# Reading an antibody interface with a DUF2218 protein

The target is a DUF2218 domain-containing protein from Aurantimicrobium.

Target sequence: MSDFTLSEHADISIERPERYGKQLASHISHKTEVSEIEGGWQAKIRTGEGKILPQTETLVLEAQAHDEETLAIVKDVLEHHLRKFAAKLEPFDVHWEKTSEV

Starting antibody Fv, numbered sequentially along each chain: VH: EVQLVESGAEVKKPGSSVKVSCKASGDTFSTRVDSWVRQAPGQGLEWMGGIFPGFGDTNYAQKFQGRVTITADESTSTAYMELSSLRSEDTAVYYCAREAERDLETGRSIFALDVWGQGTTVTVSS VL: QSALTQPASVSGSLGQSVTISCTGSSSDIGGGGYVSWYQQHPGKAPNLMIYDTTRASGVSNRFSGSKSGNTASLTISGLQAEDEADYYCSSLDSSNNYVFGGGTKLTVL

Predicted starting complex, target first:
């Protein structure tokens, strides 16, 4: 993050987090720059950034931006597409929390 | 509240193209999926495709792949559907529709079309 | 990939209940698939009534949705004249594209 002042993450309980994380990253890569990073993928979304980080039993999404409008777009791009790809699974919660707060 | 207003009726010749616009009023155009659904006279609803305007990615029904192009212009809050190589069987009412926002009380996504345009009648005749 | 199958028509008398079925594949409806219901009066755009099993805002509690296996159902109780319309189910197919059923004409007798 060069000047990101806003950062949120969501820890999502979902089956096969690597499978859905890879699918999400692959889809996004058709429209923007997606890089592999340690633990997952990093995507440029508008002027913000998203990270897709599969864990053993959860999928972690991170959203970073310099303003609330851009942050909302990054979160929505990540969440909307994940929910659509996983639409046939049992409903799962996505709860966004601030990542860097005292 | 969101409203979708479509462009006016069109009469077209076979082999030509039509481009229907769908202007959204309201606050969330760039974070919403716009879908296009058509209905031939006396027939059912047929999903054609959609776009996620904030990101620009599109999906098209296989029947229309290669003939339909859906675009969006964030600066005017307007989506467009262009159908090429028109035939008489493309005579229909063309609706734009918006995917519902997430349920704010439960946080669940809603995969349903909750706001519809008034419909644009396209007539293809020789 | 899969069509959603609805009866072409159903009828019921004023004050009675009717149920409209929507059957698809396990990939469309089963396994937690998401089904929505739309009402369309002649000459009007469709109107969302039910998403999954939840009524859309402003929709009468006479309308209810349920799902069992690969079949979703829309039940309309206390039939009124204005309920006479076409009804469509919808879901996401195996490619995550919207699909509609063929529609059911409801006649109120």
């Amino acid at each position: 993050m060069s000047d990101f002042t806003l950062s949120e993450h969501a820890d999502i309980s979902i089956e096969r987090p690597e499978r859905y994380g890879k699918q999400l990253a692959s889809h996004i890569s058709h429209k923007t720059e997606v890089s592999e990073i340690e633990g997952g993928w990093q995507a440029k979304i508008r002027t913000g950034e998203g990270k897709i980080l599969p864990q053993t039993e959860t999928l972690v999404l991170e959203a970073q931006a310099h303003d609330e409008e851009t942050l909302a777009i990054v979160k929505d791009v990540l969440e909307h597409h994940l929910r659509k790809f996983a639409a046939k699974l049992e409903p799962f919660d996505v709860h966004w929390e601030k990542t860097s707060e005292v | 509240e969101v409203q979708l207003v479509e462009s006016g009726a069109e009469v077209k010749k076979p082999g030509s193209s039509v481009k229907v616009s769908c202007k959204a009023s309201g606050d969330t155009f760039s974070t919403r999926v716009d879908s296009w659904v058509r209905q031939a006279p006396g027939q059912g609803l047929e999903w054609m495709g959609g776009i996620f305007p904030g990101f620009g990615d599109t999906n098209y029904a296989q029947k229309f792949q290669g003939r339909v192009t859906i675009t969006a212009d964030e600066s005017t809050s307007t989506a467009y559907m262009e159908l090429s190589s028109l035939r008489s069987e493309d005579t229909a009412v063309y609706y734009c529709a918006r995917e519902a926002e997430r349920d704010l009380e439960t946080g669940r996504s809603i995969f349903a079309l909750d706001v519809w345009g008034q419909g644009t009648t396209v007539t293809v005749s020789s | 990939q899969s069509a959603l199958t609805q009866p072409a028509s159903v009828s019921g008398s004023l004050g009675q209940s009717v149920t409209i079925s929507c059957t698809g594949s396990s990939s469309d409806i089963g396994g937690g698939g998401y089904v929505s219901w739309y009402q369309q009066h002649p000459g009007k755009a469709p109107n969302l009534m039910i998403y999954d099993t939840t009524r859309a805002s402003g929709v009468s509690n006479r309308f209810s949705g349920s799902k069992s296996g690969n079949t979703a159902s829309l039940t309309i109780s206390g039939l009124q004249a204005e309920d006479e319309a076409d009804y469509y189910c919808s879901s996401l197919d195996s490619s995550n594209n919207y699909v509609f059923g063929g529609g059911t004409k409801l006649t109120v007798l």

Every structure and every effect on binding described here is computed, not measured.

## The heavy CDR-H2 loop

The first variant is heavy D57Y. In the starting design, this aspartate hydrogen-bonds to target H27 and H81 and rests against H27 and K31. The variant ranks far lower than the start, which remains the reference, meaning the best design so far and the basis for the next change. The tyrosine variant has no reliable predicted pose, so its contacts cannot be read. Most likely, a bulky ring cannot reproduce the hydrogen bonds that a short carboxylate makes with the histidines.

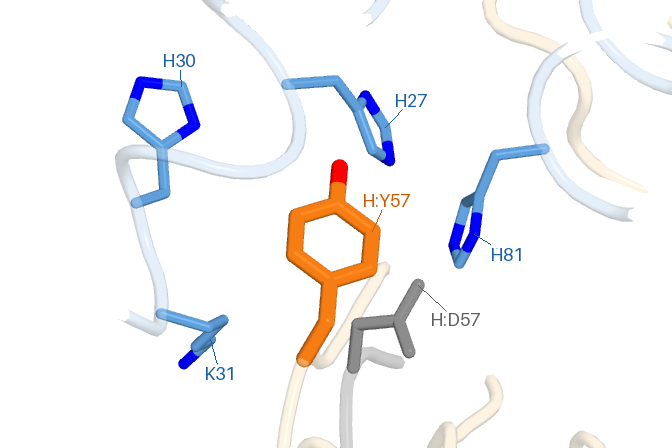
Heavy D57Y near target H27, K31 and H81, with the old side chain gray, the new one orange and target residues blue. Only one of the repeated predictions is pictured each time, with dashes for its possible hydrogen bonds; the description keeps to bonds found in a majority of the models.

Heavy F55G removes a ring that lies against target I28, K31, T32 and V77. This variant is predicted to bind worse, and phenylalanine stays. Again the complex cannot be modelled with confidence. Glycine probably leaves the largely nonpolar patch uncovered, and it may also loosen the loop.

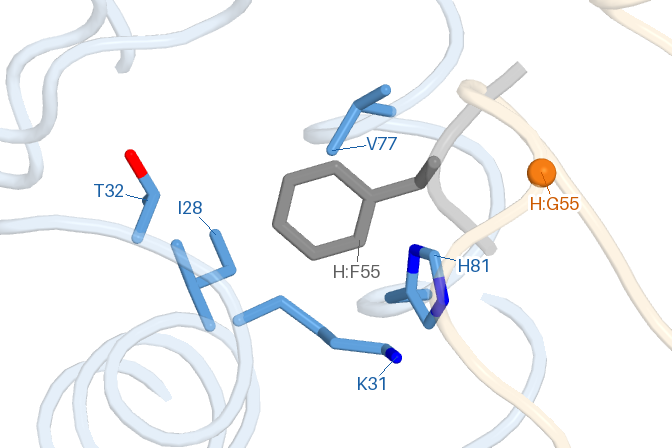
Heavy F55G, laid onto the earlier design's pose, with target I28, K31, T32 and V77.

## Charged residues of heavy CDR-H3

Heavy E101K reverses the charge of a residue that has no consistent contact with the target. The variant ranks higher and becomes the reference. The lysine only grazes target D76, while heavy V33 loses its contact with target H80, so packing does little to explain the gain. Charges act at a distance, however, and a positive side chain plausibly suits the neighborhood of an aspartate better than a negative one does.

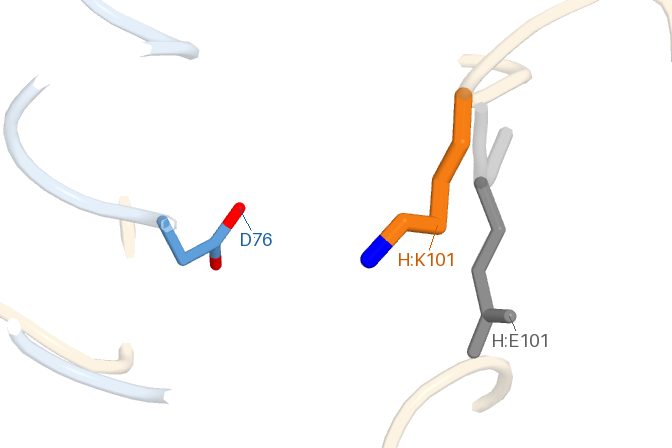
Heavy E101K beside target D76.

Next door, heavy R102Q replaces an arginine that, in the current reference, just brushes target E79. Predicted binding is about the same, and arginine is retained. The glutamine makes faint contact with target E79 and R83. Elsewhere, hydrogen bonds are lost between heavy S109 and target R83 and between the light L92 backbone and target K88. Neither these bonds nor the arginine's charge appears decisive, although offsetting effects could be hidden in an even result.

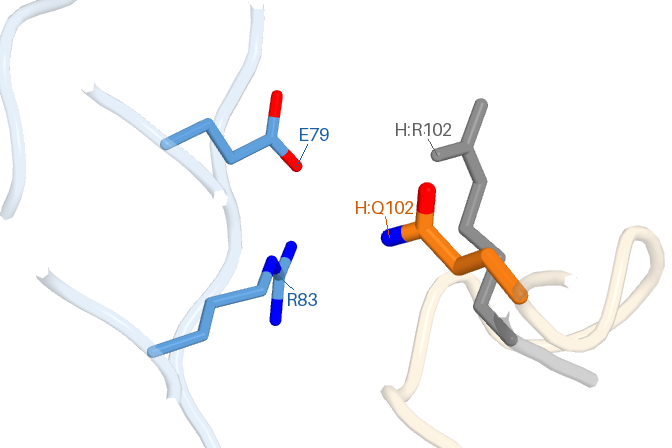
Heavy R102Q with target E79 and R83.

## Light CDR-L3 beside target K84

Light N96F puts a ring in place of an asparagine that hydrogen-bonds to the backbone of target K84. The variant ranks about level with the reference and is not carried forward. The phenylalanine lies against target K84 and F85, and heavy T31 gains contact with target D76. The new packing may roughly repay the lost hydrogen bond.

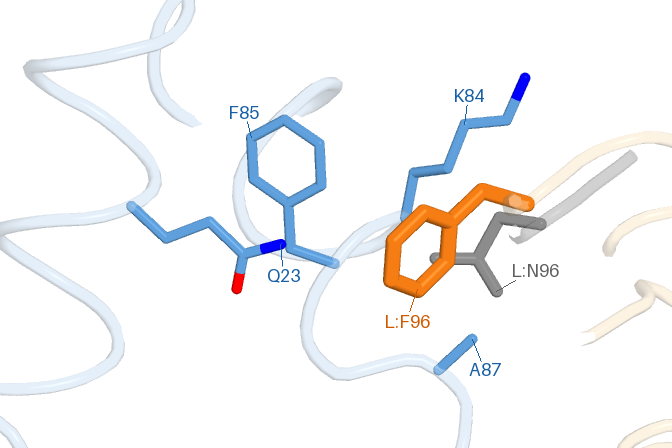
Light N96F with target K84, F85 and A87.

## Heavy position 55 and the patch around target I28

Heavy F55N exchanges the ring, which in the reference touches target I28, K31 and V77, for a small polar amide. It ranks lower, leaving the reference unchanged. Asparagine keeps only the contact with target K31. Heavy S30 and T31 now reach target I73, and heavy T31 also meets target D76, but these gains apparently cannot make up for uncovering the nonpolar side chains of target I28 and V77.

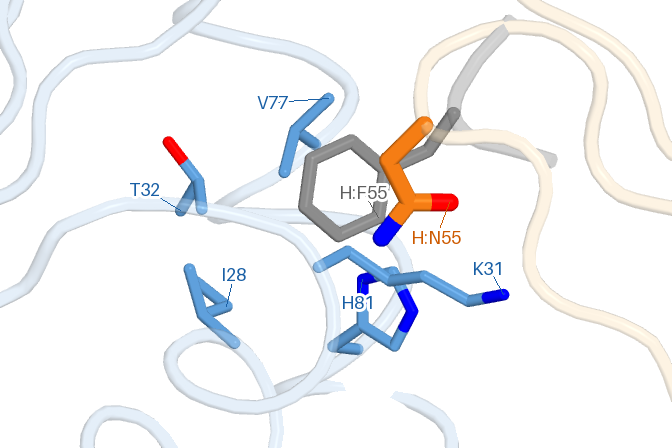
Heavy F55N with target I28, K31 and V77.

Heavy F55L replaces the same ring, with the same contacts, by a branched aliphatic side chain. This variant is predicted to bind far better, so the change joins heavy E101K in the reference. Leucine preserves the packing against target I28, K31 and V77 and adds H81. Heavy T31 also settles against target I73 and D76, and heavy D57 against target H27. A reasonable inference is that leucine covers the patch while fitting it more closely than a flat ring, letting its neighbors seat as well.

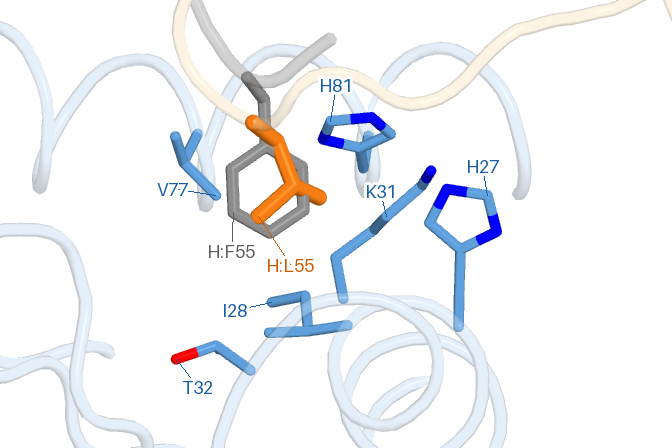
Heavy F55L among target I28, K31, V77 and H81.

## The light-chain edge of the interface

Light N96D turns the asparagine bonded to the target K84 backbone into an acid of similar shape. Predicted binding is worse, and asparagine stays. The aspartate scarcely reaches target K84, heavy R102 loses its packing against target E79, and light L92 loses its backbone bond to target K88. Aspartate lacks the amide's hydrogen-bond donor and, unlike phenylalanine, offers little packing in exchange, which may explain the difference. A nearby lysine does not guarantee a salt bridge.

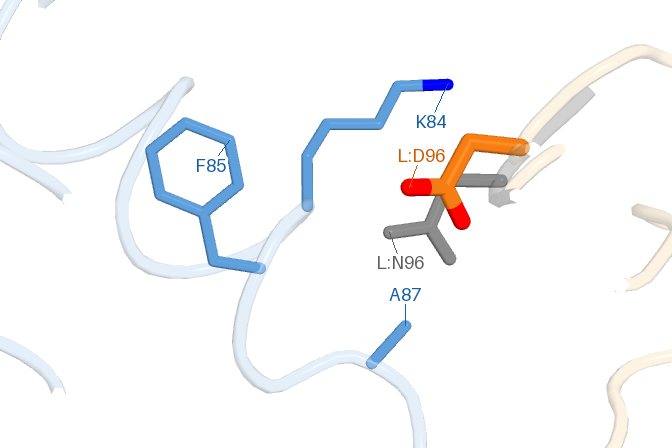
Light N96D with target K84, F85 and A87.

Light Y98W enlarges an aromatic residue that makes only glancing contact with target K84. The variant ranks lower and is set aside. Tryptophan touches that lysine just as lightly, so the contacts do not explain the drop.

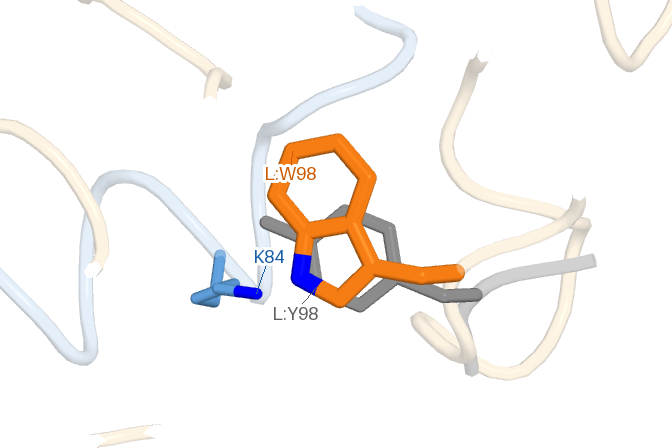
Light Y98W beside target K84.

## Heavy position 111 and the surface around target R83

Heavy F111V, in CDR-H3, shortens a side chain that rests on target R83, K84 and A87. The variant is predicted to bind far worse. Valine makes no lasting contact with the target. The heavy G56 backbone also loses its bond to target K31, and heavy R102 its packing against target R83. Valine is nonpolar but seems too short to reach this surface.

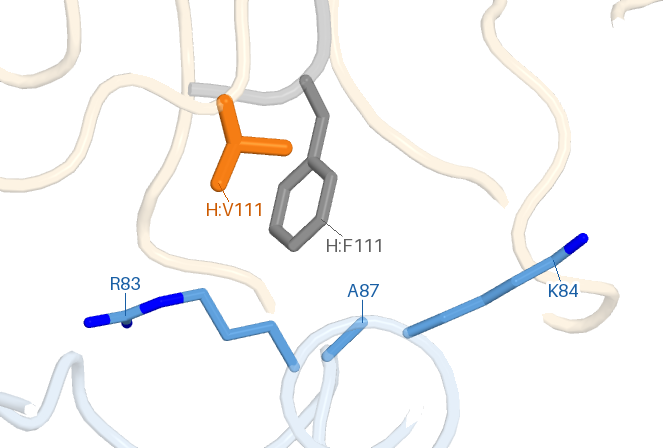
Heavy F111V with target R83, K84 and A87.

Heavy F111Q replaces the same phenylalanine with a flexible polar side chain. It too ranks far below the reference. Glutamine touches only target R83, and the antibody shifts its pose. Salt bridges form from heavy D57 to target K31 and from heavy R108 to target D93, while heavy R102 approaches the like-charged target K75. Meanwhile, heavy L55, G56 and D57 lose contacts with target I28, K31 and H27, respectively. The phenylalanine may therefore help set the orientation on which CDR-H2 depends.

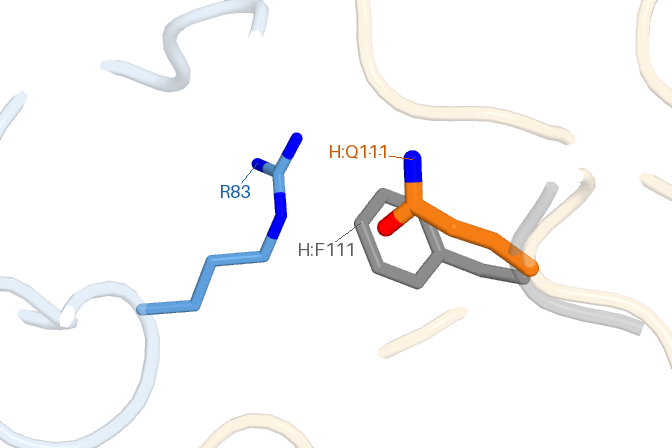
Heavy F111Q beside target R83, with the old binder laid onto the new pose.

Heavy F111Y adds just a hydroxyl to the ring that lies across target R83, K84 and A87. Predicted binding is again far worse. Tyrosine keeps only the target R83 contact, and the pose moves, with the same new salt bridges and the same CDR-H2 losses seen for glutamine. The original arrangement probably has no room or no polar partner for the hydroxyl. In both variants, extra salt bridges accompany a lower rank, a reason to judge the interface as a whole.

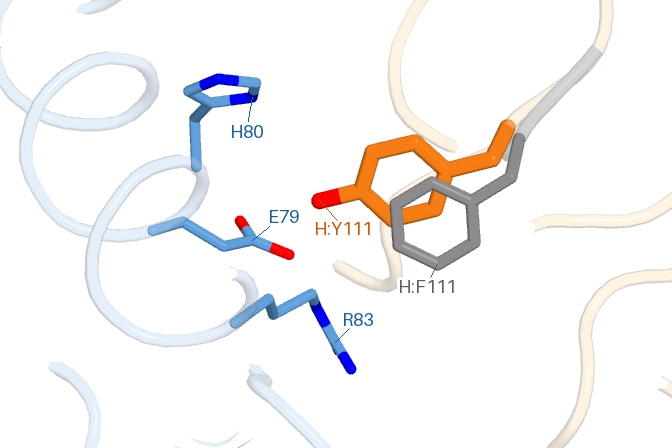
Heavy F111Y with target E79, H80 and R83, with the old binder laid onto the new pose.

Heavy F111D substitutes a short acid for the ring beside the basic target residues R83 and K84. It ranks far lower, so phenylalanine remains in the reference. No dependable pose emerges. Together, the variants here suggest that the site rewards a nonpolar ring against target A87 and the carbon-rich stems of the basic side chains, and that opposite charge is no substitute.

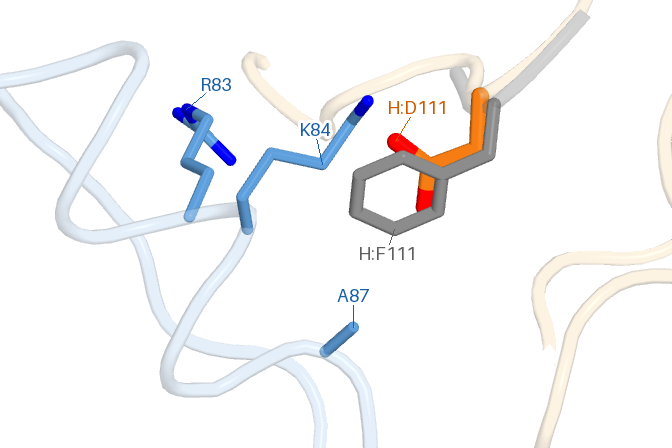
Heavy F111D, laid onto the earlier design's pose, with target R83, K84 and A87.

## Heavy CDR-H2 around target V77

Heavy F52Y adds a hydroxyl to a ring that packs against target D76, V77, H80 and H81, all helical residues. The variant is predicted to bind better and becomes the reference. Tyrosine keeps that packing and hydrogen-bonds to the side chain of target D76 and the backbone of D76 and V77. Heavy R108 gains contact with target P91, while heavy T31 parts from target I73 and heavy F111 from target R83. In contrast to heavy position 111, this site offers the hydroxyl partners while the ring keeps its contacts, which likely accounts for the gain.

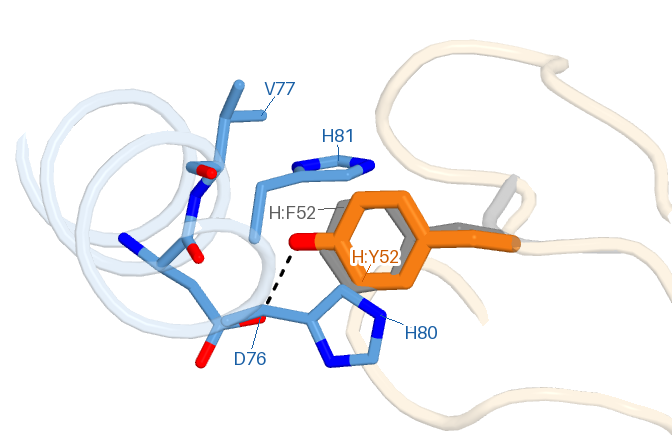
Heavy F52Y with target D76, V77, H80 and H81.

Heavy L55V trims a carbon from the leucine that touches target I28, K31, V77 and H81. The variant ranks far lower, and leucine stays. Valine reaches only target K31 and V77. Heavy S30 and T31 gain contact with target I73, heavy D57 trades its packing against target K31 for a salt bridge, and heavy G56 loses its backbone bond to that lysine. Nonpolar character alone seems insufficient: valine is shorter and branches closer to the backbone, which may both leave a gap and disturb the loop.

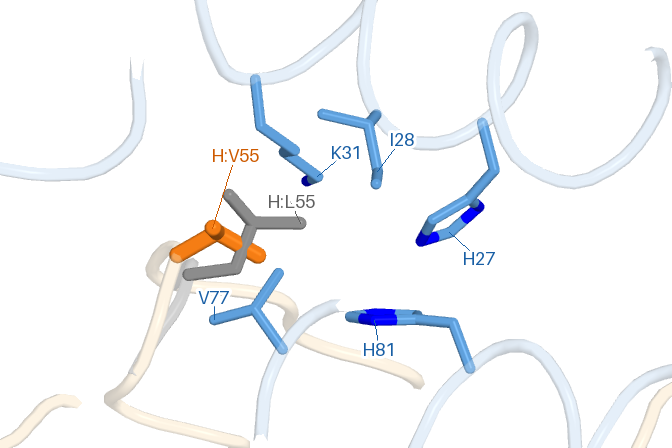
Heavy L55V with target I28, K31, V77 and H81.

## The interface as a whole

The best design overall is heavy F52Y/F55L/E101K, with the light chain unchanged. It is predicted to bind far better than the start, and its interface is modelled with confidence.

Final sequences: VH: EVQLVESGAEVKKPGSSVKVSCKASGDTFSTRVDSWVRQAPGQGLEWMGGIYPGLGDTNYAQKFQGRVTITADESTSTAYMELSSLRSEDTAVYYCAREAKRDLETGRSIFALDVWGQGTTVTVSS VL: QSALTQPASVSGSLGQSVTISCTGSSSDIGGGGYVSWYQQHPGKAPNLMIYDTTRASGVSNRFSGSKSGNTASLTISGLQAEDEADYYCSSLDSSNNYVFGGGTKLTVL

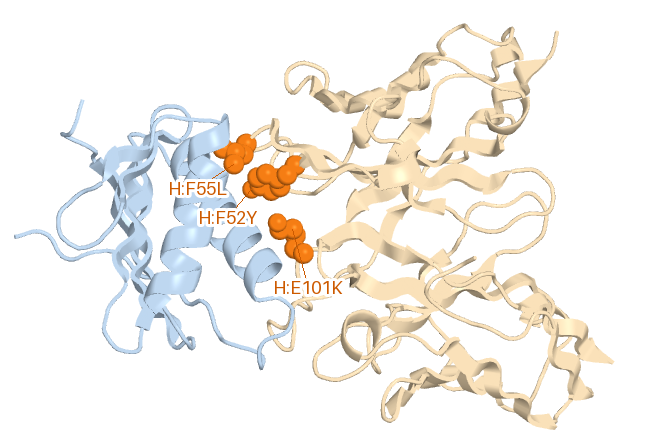
The whole final complex, with the target pale blue, the binder pale orange and the side chains of heavy F52Y/F55L/E101K as orange spheres.

In CDR-H2, the predictions favor leucine at heavy 55 to span target I28, K31, V77 and H81, tyrosine at heavy 52 to combine packing with hydrogen bonds around target D76, and aspartate at heavy 57 to engage target H27 and H81.

In CDR-H3, they favor phenylalanine at heavy 111 against target K84 and A87, and lysine at heavy 101, which in the final model forms a salt bridge with target D76 and a hydrogen bond with H80. Salt bridges from heavy E74 to target R46 and from heavy E99 to target K84 are also present, though no variant tests them. There is some latitude at heavy 102, which accepts glutamine, and at light 96, which accepts phenylalanine.

The predictions argue against short or polar side chains at heavy 55, tyrosine at heavy 57, aspartate at light 96, tryptophan at light 98 and every replacement tried at heavy 111. Overall, they favor closely fitted nonpolar side chains, with polar groups added where the target offers a partner and the packing stays intact.